The target is a STAS/SEC14 domain-containing protein from Cytophagales, and the sequence used here may be only one domain of it. The binder is a minibinder of 71 residues.

Target sequence: MEQVFRNDYLKIEVDQQSSIFYWEWSKETYRMSEEDFLSYSNKILGFVLQYSCKYGVENAIDFRFIISPDIQKMIAQQVIEKGRGRFKRLAHVVSSDFVSKLSVEQLWKEYERYNFQEKYFSDVEEAMTWVLEEQ

Starting binder: MDYKPYAKRILENLELWAEEYGEDPEFDKFLEEAEALVEIIEETDDESLQEKLFREVLSYEYFFFHKFLKN

Every structure and every effect on binding described here is computed from models, and none has been tested in the lab.

## Arg55 to Tyr with Glu61 to Asp

Were the binder to carry Arg55 to Tyr and Glu61 to Asp, how would it fare against the target relative to the starting design, the first running best? It is predicted to bind worse, so neither replacement is kept. Both residues sit on the binder's third helix. Arg55 forms a salt bridge with the target's Asp62, though the target's Lys27 and Arg64 crowd it with like charge. Tyr55 instead hydrogen-bonds to Arg64. Asp61 keeps Glu61's hydrogen bond to the backbone of the target's Ile67 but loses contact with the Ile66 and Ile67 side chains, perhaps because it is shorter. The pair was tried together, so the blame can't be divided.

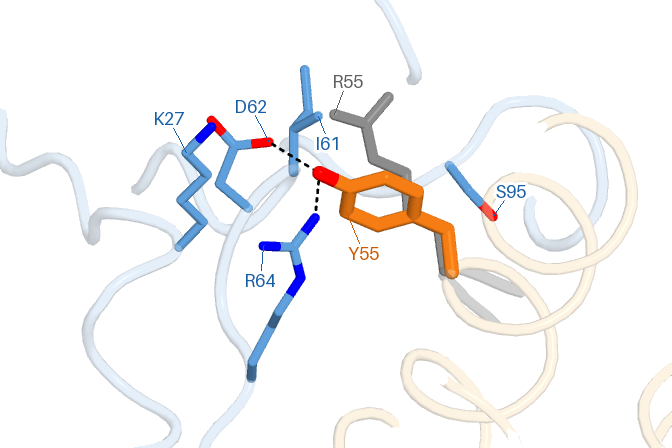
Arg55 to Tyr on the binder, with the old side chain in gray, the new one in orange, and the target's Lys27, Ile61, Asp62, Arg64 and Ser95 in blue. The close-ups each come from a single predicted structure, whose polar contacts are dashed; the text follows the consensus of the predictions, so the two can differ.

## Lys29 to Phe with Leu58 to His

Relative to the running best, is the variant with Lys29 to Phe and Leu58 to His a tighter or a looser binder of the target? Tighter, by prediction, and both replacements are carried forward. On helix 3, Leu58 rests against the target's Arg64. His58 keeps that contact, adds Phe63, and hydrogen-bonds to the backbone of Phe63 and Phe65. A polar ring probably suits this spot because it can bond to exposed backbone where Leu cannot. Residue 29, on helix 2, has only slight contact with the target's Lys101 before and after, so its share is unclear.

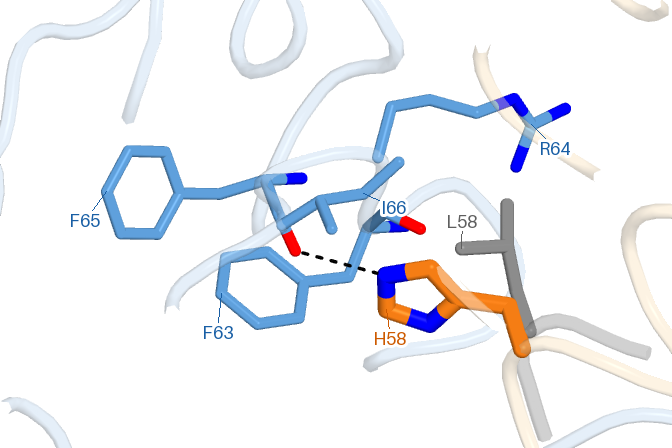
Leu58 to His on the binder, beside the target's Phe63, Arg64, Phe65 and Ile66.

## Glu56 to Thr

Does Glu56 to Thr sacrifice binding strength? Yes, a large amount is predicted to go, and the running best keeps its Glu. From helix 3, Glu56 forms a salt bridge with the target's Lys101 and lies against Asp97 and Phe98, tolerating the like charge of Asp97. Thr56 retains only a faint contact with Asp97. The likely reason is charge: Thr has none to offer Lys101. The neighboring salt bridge between the binder's Lys52 and Asp97 also disappears.

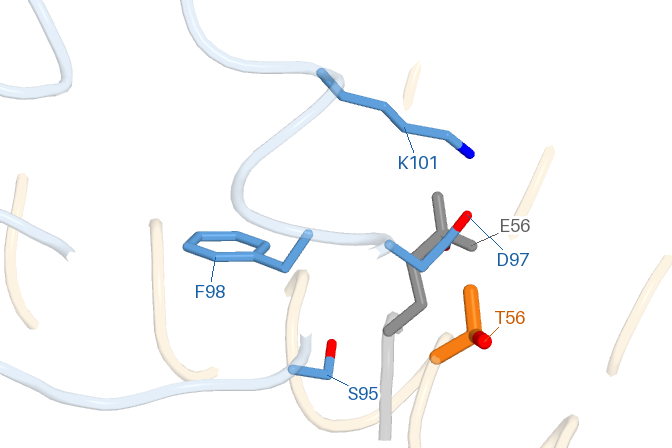
Glu56 to Thr on the binder, beside the target's Ser95, Asp97, Phe98 and Lys101.

## Leu16 to His with Phe30 to Leu

Does the variant with Leu16 to His and Phe30 to Leu lose affinity for the target? Yes, a plain loss is predicted, and both replacements are dropped. Phe30, on helix 2, covers the target's Phe98, Lys101 and Leu102, whereas Leu30 only grazes Lys101. The smaller, non-aromatic side chain probably fills less of that patch. On helix 1, residue 16 touches the target's Pro69 as either Leu or His. The contacts therefore point toward position 30, but the pairing leaves that unproven.

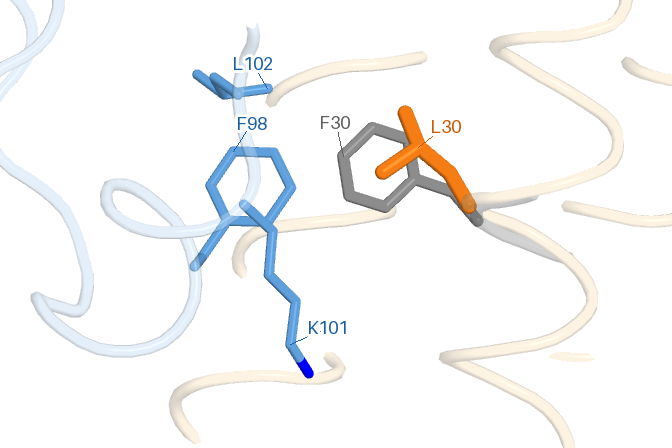
Phe30 to Leu on the binder, beside the target's Phe98, Lys101 and Leu102.

## Asn13 to Tyr

Were the binder to carry Asn13 to Tyr, how would it fare against the target relative to the running best? About the same, according to the prediction, so Asn stays. Asn13, on helix 1, hydrogen-bonds to the backbone of the target's Ile67 and touches Pro69. Tyr13 gives up that bond but spreads over Ile66, Ile67, Ser68 and Pro69. The broader contact of a large aromatic ring may roughly repay the lost bond.

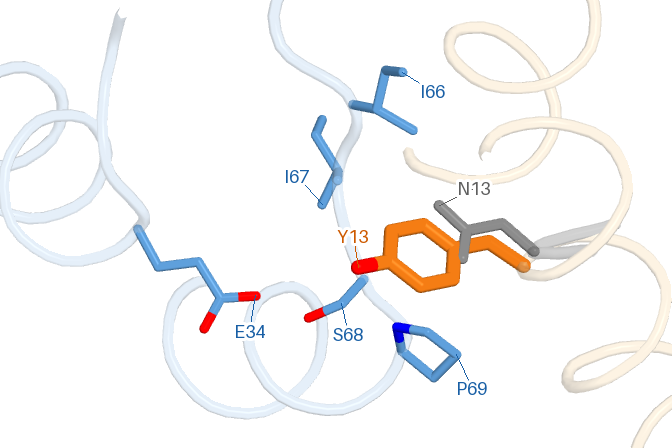
Asn13 to Tyr on the binder, beside the target's Glu34, Ile66, Ile67, Ser68 and Pro69.

## Tyr6 to Asp

Relative to the running best, is the Tyr6 to Asp variant a tighter or a looser binder of the target? Looser, in the model's estimate, and Tyr6 is retained. On helix 1, Tyr6 rests on the target's Tyr30 and Ile66. Asp6 loses Tyr30 and has only marginal contact with Ile66. A small, charged side chain is probably a poor partner for this largely nonpolar pair.

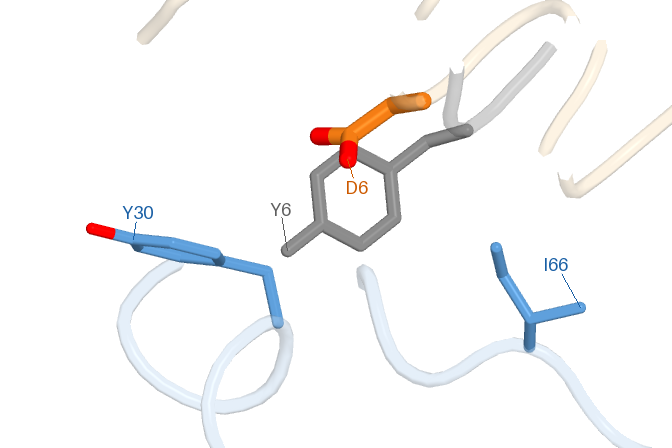
Tyr6 to Asp on the binder, beside the target's Tyr30 and Ile66.

## Tyr3 to Ile

Does Tyr3 to Ile sacrifice binding strength? Yes, the prediction is a plain loss, and Tyr3 remains. The contacts offer little explanation. Near the start of helix 1, Tyr3 makes only light contact with the target's Arg64, and Ile3 makes no lasting contact at all. Elsewhere some contacts fade, but the binder's Tyr6 and Trp17 each gain a hydrogen bond to target backbone, which makes the result harder to account for.

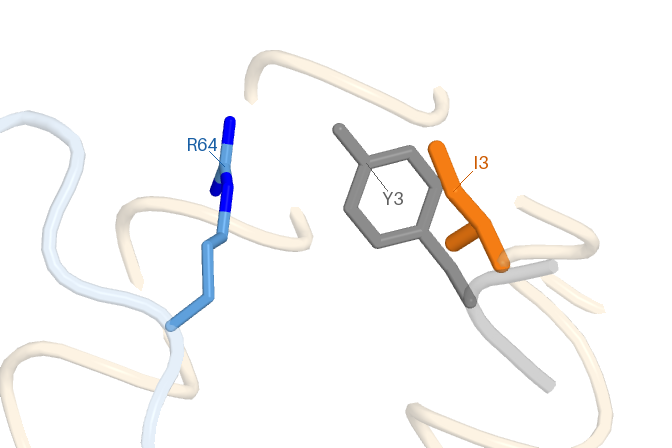
Tyr3 to Ile on the binder, beside the target's Arg64.

## Phe30 to Leu with Tyr62 to Ala

Does the variant with Phe30 to Leu and Tyr62 to Ala lose affinity for the target? Yes, and the predicted loss is large, so neither replacement is adopted. Tyr62, on helix 3, hydrogen-bonds to the target's Glu58 and His92 and also touches Ala60, Val94 and Tyr120. Ala62 reaches only Phe98. Ala is probably too small, and has no polar group, to replace what Tyr does here. Leu30 again gives up Phe30's contacts, this time keeping no steady one, so the damage may be shared.

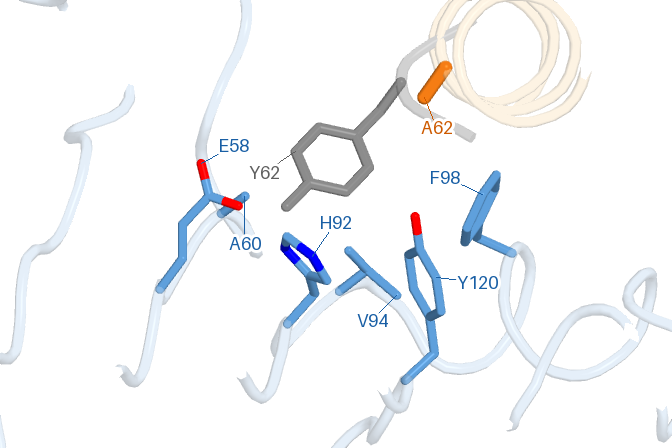
Tyr62 to Ala on the binder, beside the target's Glu58, Ala60, His92, Val94, Phe98 and Tyr120.

## Glu61 to Gln

Were the binder to carry Glu61 to Gln, how would it fare against the target relative to the running best? On par, by prediction, and Glu61 stays. In the running best, Glu61 hydrogen-bonds to the target's Gln72. Gln61 turns to Ile66 and Ile67 instead, with a hydrogen bond to the backbone of Ile67. One set of contacts seems to stand in for the other, and losing the negative charge appears to cost little.

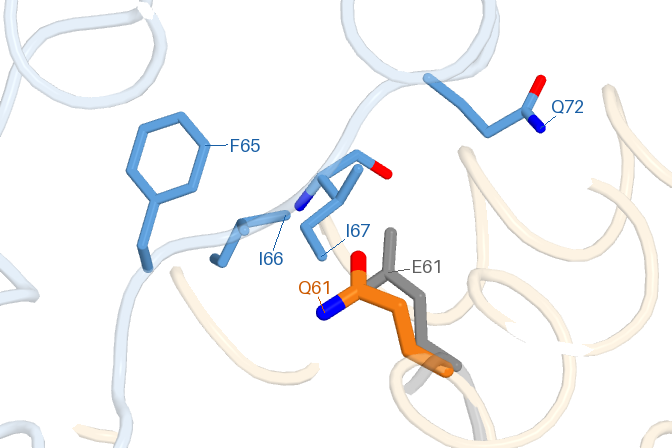
Glu61 to Gln on the binder, beside the target's Phe65, Ile66, Ile67 and Gln72.

## Arg9 to Thr, Asn13 to Thr, Glu51 to Asp and Phe68 to Val

Relative to the running best, is the variant with Arg9 to Thr, Asn13 to Thr, Glu51 to Asp and Phe68 to Val a tighter or a looser binder of the target? Neither; its predicted affinity matches, and none of the four is carried forward. On helix 1, Thr9 still touches the target's Ile66, while Thr13 touches Ile66 but lacks Asn13's hydrogen bond. On helix 3, Asp51 keeps the negative charge, which probably preserves its pairing with Arg64, and it pairs with Lys27 too. Val68 swaps contact with Lys73 for Gln72. Small gains and losses could be hidden within this tie.

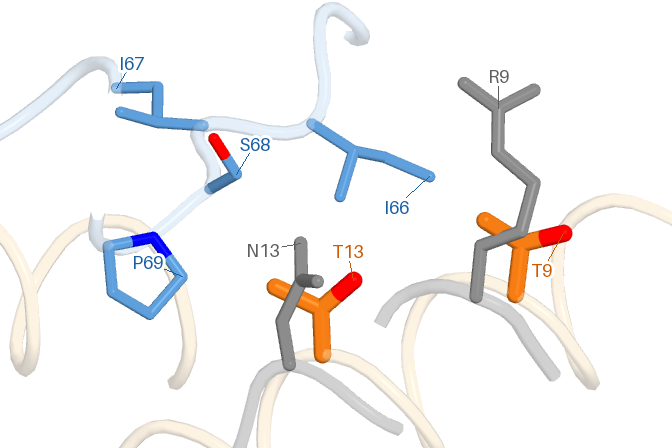
Arg9 to Thr and Asn13 to Thr on the binder, beside the target's Ile66, Ile67, Ser68 and Pro69.

## Ile10 to Lys

Does Ile10 to Lys sacrifice binding strength? Yes, strength is predicted to fall, and Ile10 is kept. Ile10 lies on helix 1 against the target's Ile66. Lys10 still touches that residue, but its charge is probably less at ease there than a nonpolar side chain. The binder's Tyr6 also loses the target's Tyr30, and the salt bridge from Lys52 to Asp97 is gone.

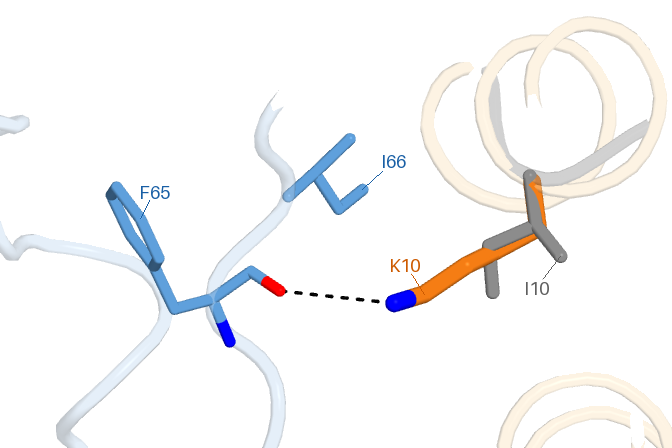
Ile10 to Lys on the binder, beside the target's Phe65 and Ile66.

## Glu61 to His

Does the Glu61 to His variant lose affinity for the target? No, it is predicted to gain, and His61 joins the running best. His61 touches the target's Ile66 and Ile67 and hydrogen-bonds to the backbone of Ile67. Gln61 made these same contacts and only tied, so they can't be the whole story. His may add something through its aromatic ring. In this variant the binder's Trp17 also hydrogen-bonds to the Ile67 backbone.

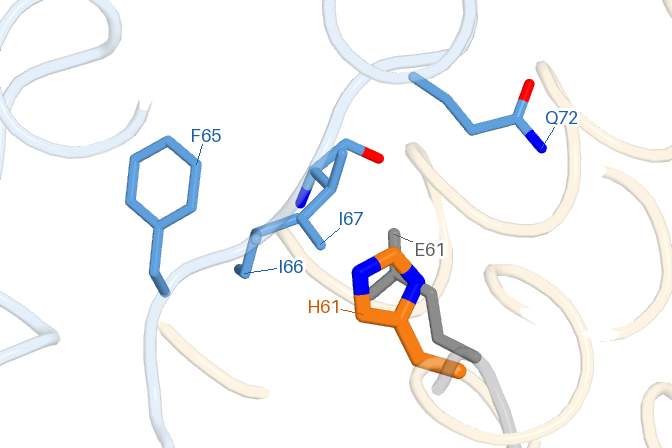
Glu61 to His on the binder, beside the target's Phe65, Ile66, Ile67 and Gln72.

## Phe30 to Leu with Phe68 to Pro

Were the binder to carry Phe30 to Leu and Phe68 to Pro, how would it fare against the target relative to the running best? Far worse, the prediction says, and both replacements are left out. Leu30 once more loses Phe98, Lys101 and Leu102. On helix 3, the backbone of Phe68 hydrogen-bonds to the target's Gln72, a bond missing with Pro68. Proline generally fits poorly inside a helix, which may add to the harm, though the two effects can't be separated.

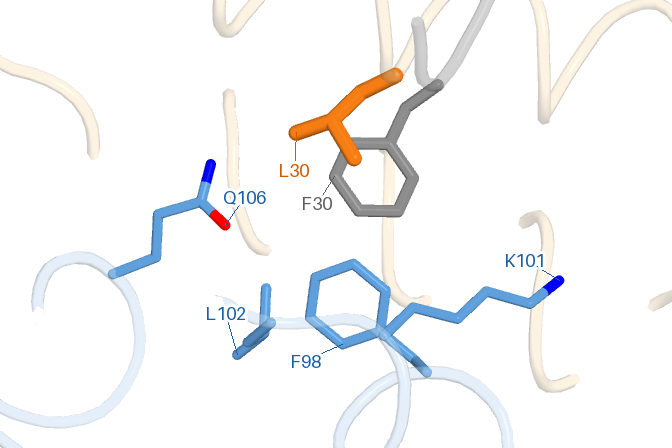
Phe30 to Leu on the binder, beside the target's Phe98, Lys101, Leu102 and Gln106.

## Tyr6 to Leu, His66 to Ile, Lys70 to Arg and Asn71 to Gln

Relative to the running best, is the variant with Tyr6 to Leu, His66 to Ile, Lys70 to Arg and Asn71 to Gln a tighter or a looser binder of the target? Tighter, as modeled, and all four are carried forward. Leu6 keeps Ile66 but gives up Tyr30, Arg64 and a backbone hydrogen bond. On helix 3, Ile66 of the binder stays against the target's His92. Arg70 keeps the salt bridge with Glu118 and contact with Tyr111, and adds Phe116, possibly because Arg is larger than Lys. Residue 71 has no steady contact either way. Which replacement drives the gain is unknown.

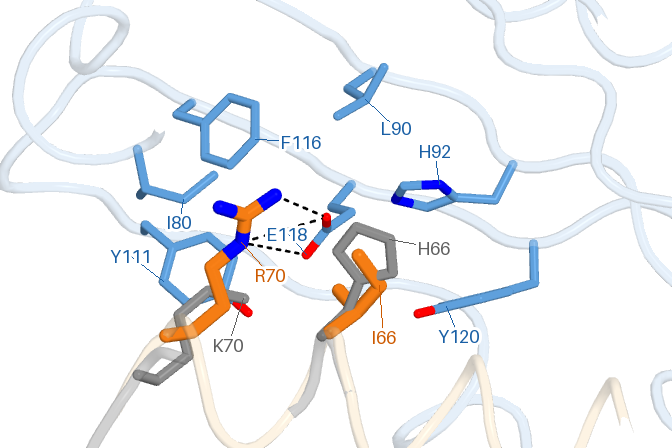
His66 to Ile and Lys70 to Arg on the binder, beside the target's Ile80, Leu90, His92, Tyr111, Phe116, Glu118 and Tyr120.

## Asn13 to Leu

Does Asn13 to Leu sacrifice binding strength? Yes, a plain loss is predicted, and Asn13 stays. Leu13 touches the target's Ile66 and Pro69 but can't make Asn13's hydrogen bond to the Ile67 backbone. Trp17's bond to the same backbone vanishes too. Leu has neither the polar group of Asn nor the reach of Tyr, which may be why it falls short where Tyr13 tied.

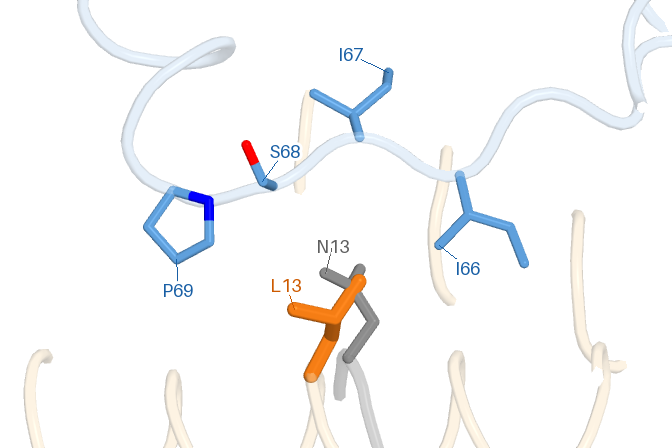
Asn13 to Leu on the binder, beside the target's Ile66, Ile67, Ser68 and Pro69.

## Glu26 to Ile with Arg55 to Gly

Does the variant with Glu26 to Ile and Arg55 to Gly lose affinity for the target? Yes, heavily, by prediction, and neither replacement is accepted. On helix 2, Glu26 hydrogen-bonds to the target's Gln106; Ile26 can't, and shifts to Leu107 and Trp108. Arg55 touches Ile61 and Ser95 despite the like charge of Arg64, while Gly55 has almost no contact left. Gly offers no side chain to hold this spot, but the two losses arrive together.

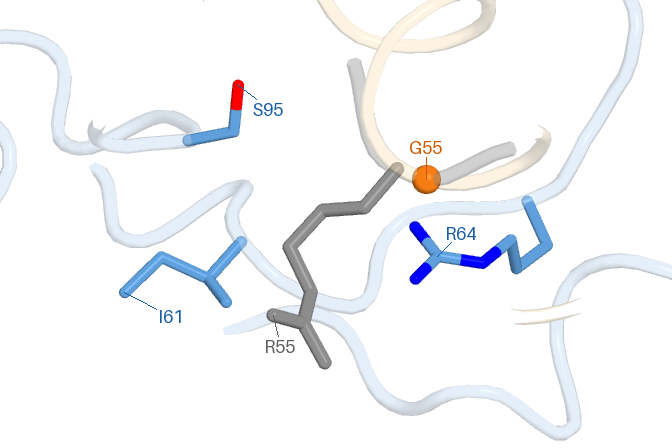
Arg55 to Gly on the binder, beside the target's Ile61, Arg64 and Ser95.

## The best design and what the target wants

The overall best is the running best with Phe29, His58, His61, Leu6, Ile66, Arg70 and Gln71 in place. It is predicted to bind far better than the starting design.

Final binder: MDYKPLAKRILENLELWAEEYGEDPEFDFFLEEAEALVEIIEETDDESLQEKLFREVHSYHYFFFIKFLRQ

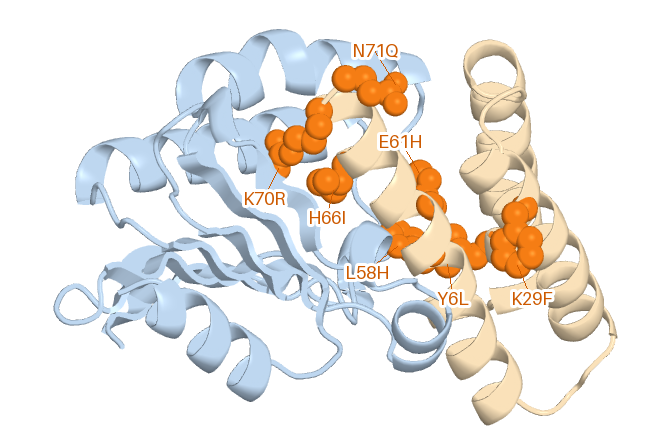
The whole final complex, with the target in pale blue, the binder in pale orange, and the side chains that differ from the start as orange spheres.

The predictions favor a binder whose first helix meets the target's Ile66 with nonpolar side chains. Ile suits position 10 better than Lys, and position 6 tolerates Leu, within a winning group, but not Asp. Position 13 favors Asn, or Tyr with its wide contact, over Leu.

On helix 3, Glu56 is the clearest single need: an acid facing the target's Lys101. His is the best residue tried at 61, and His58, which improved the design alongside Phe29, can bond to target backbone. A positive charge at 70 answers the target's Glu118, with Arg arriving in a winning group.

Other lessons are less certain because the edits came in company. Phe30 looks worth keeping, since Leu appeared in three losing pairs. Tyr62, Glu26 and Arg55 also look valuable. The predictions advise against shrinking large contact residues, placing charge against Ile66, removing the acid at 56, or putting proline at 68.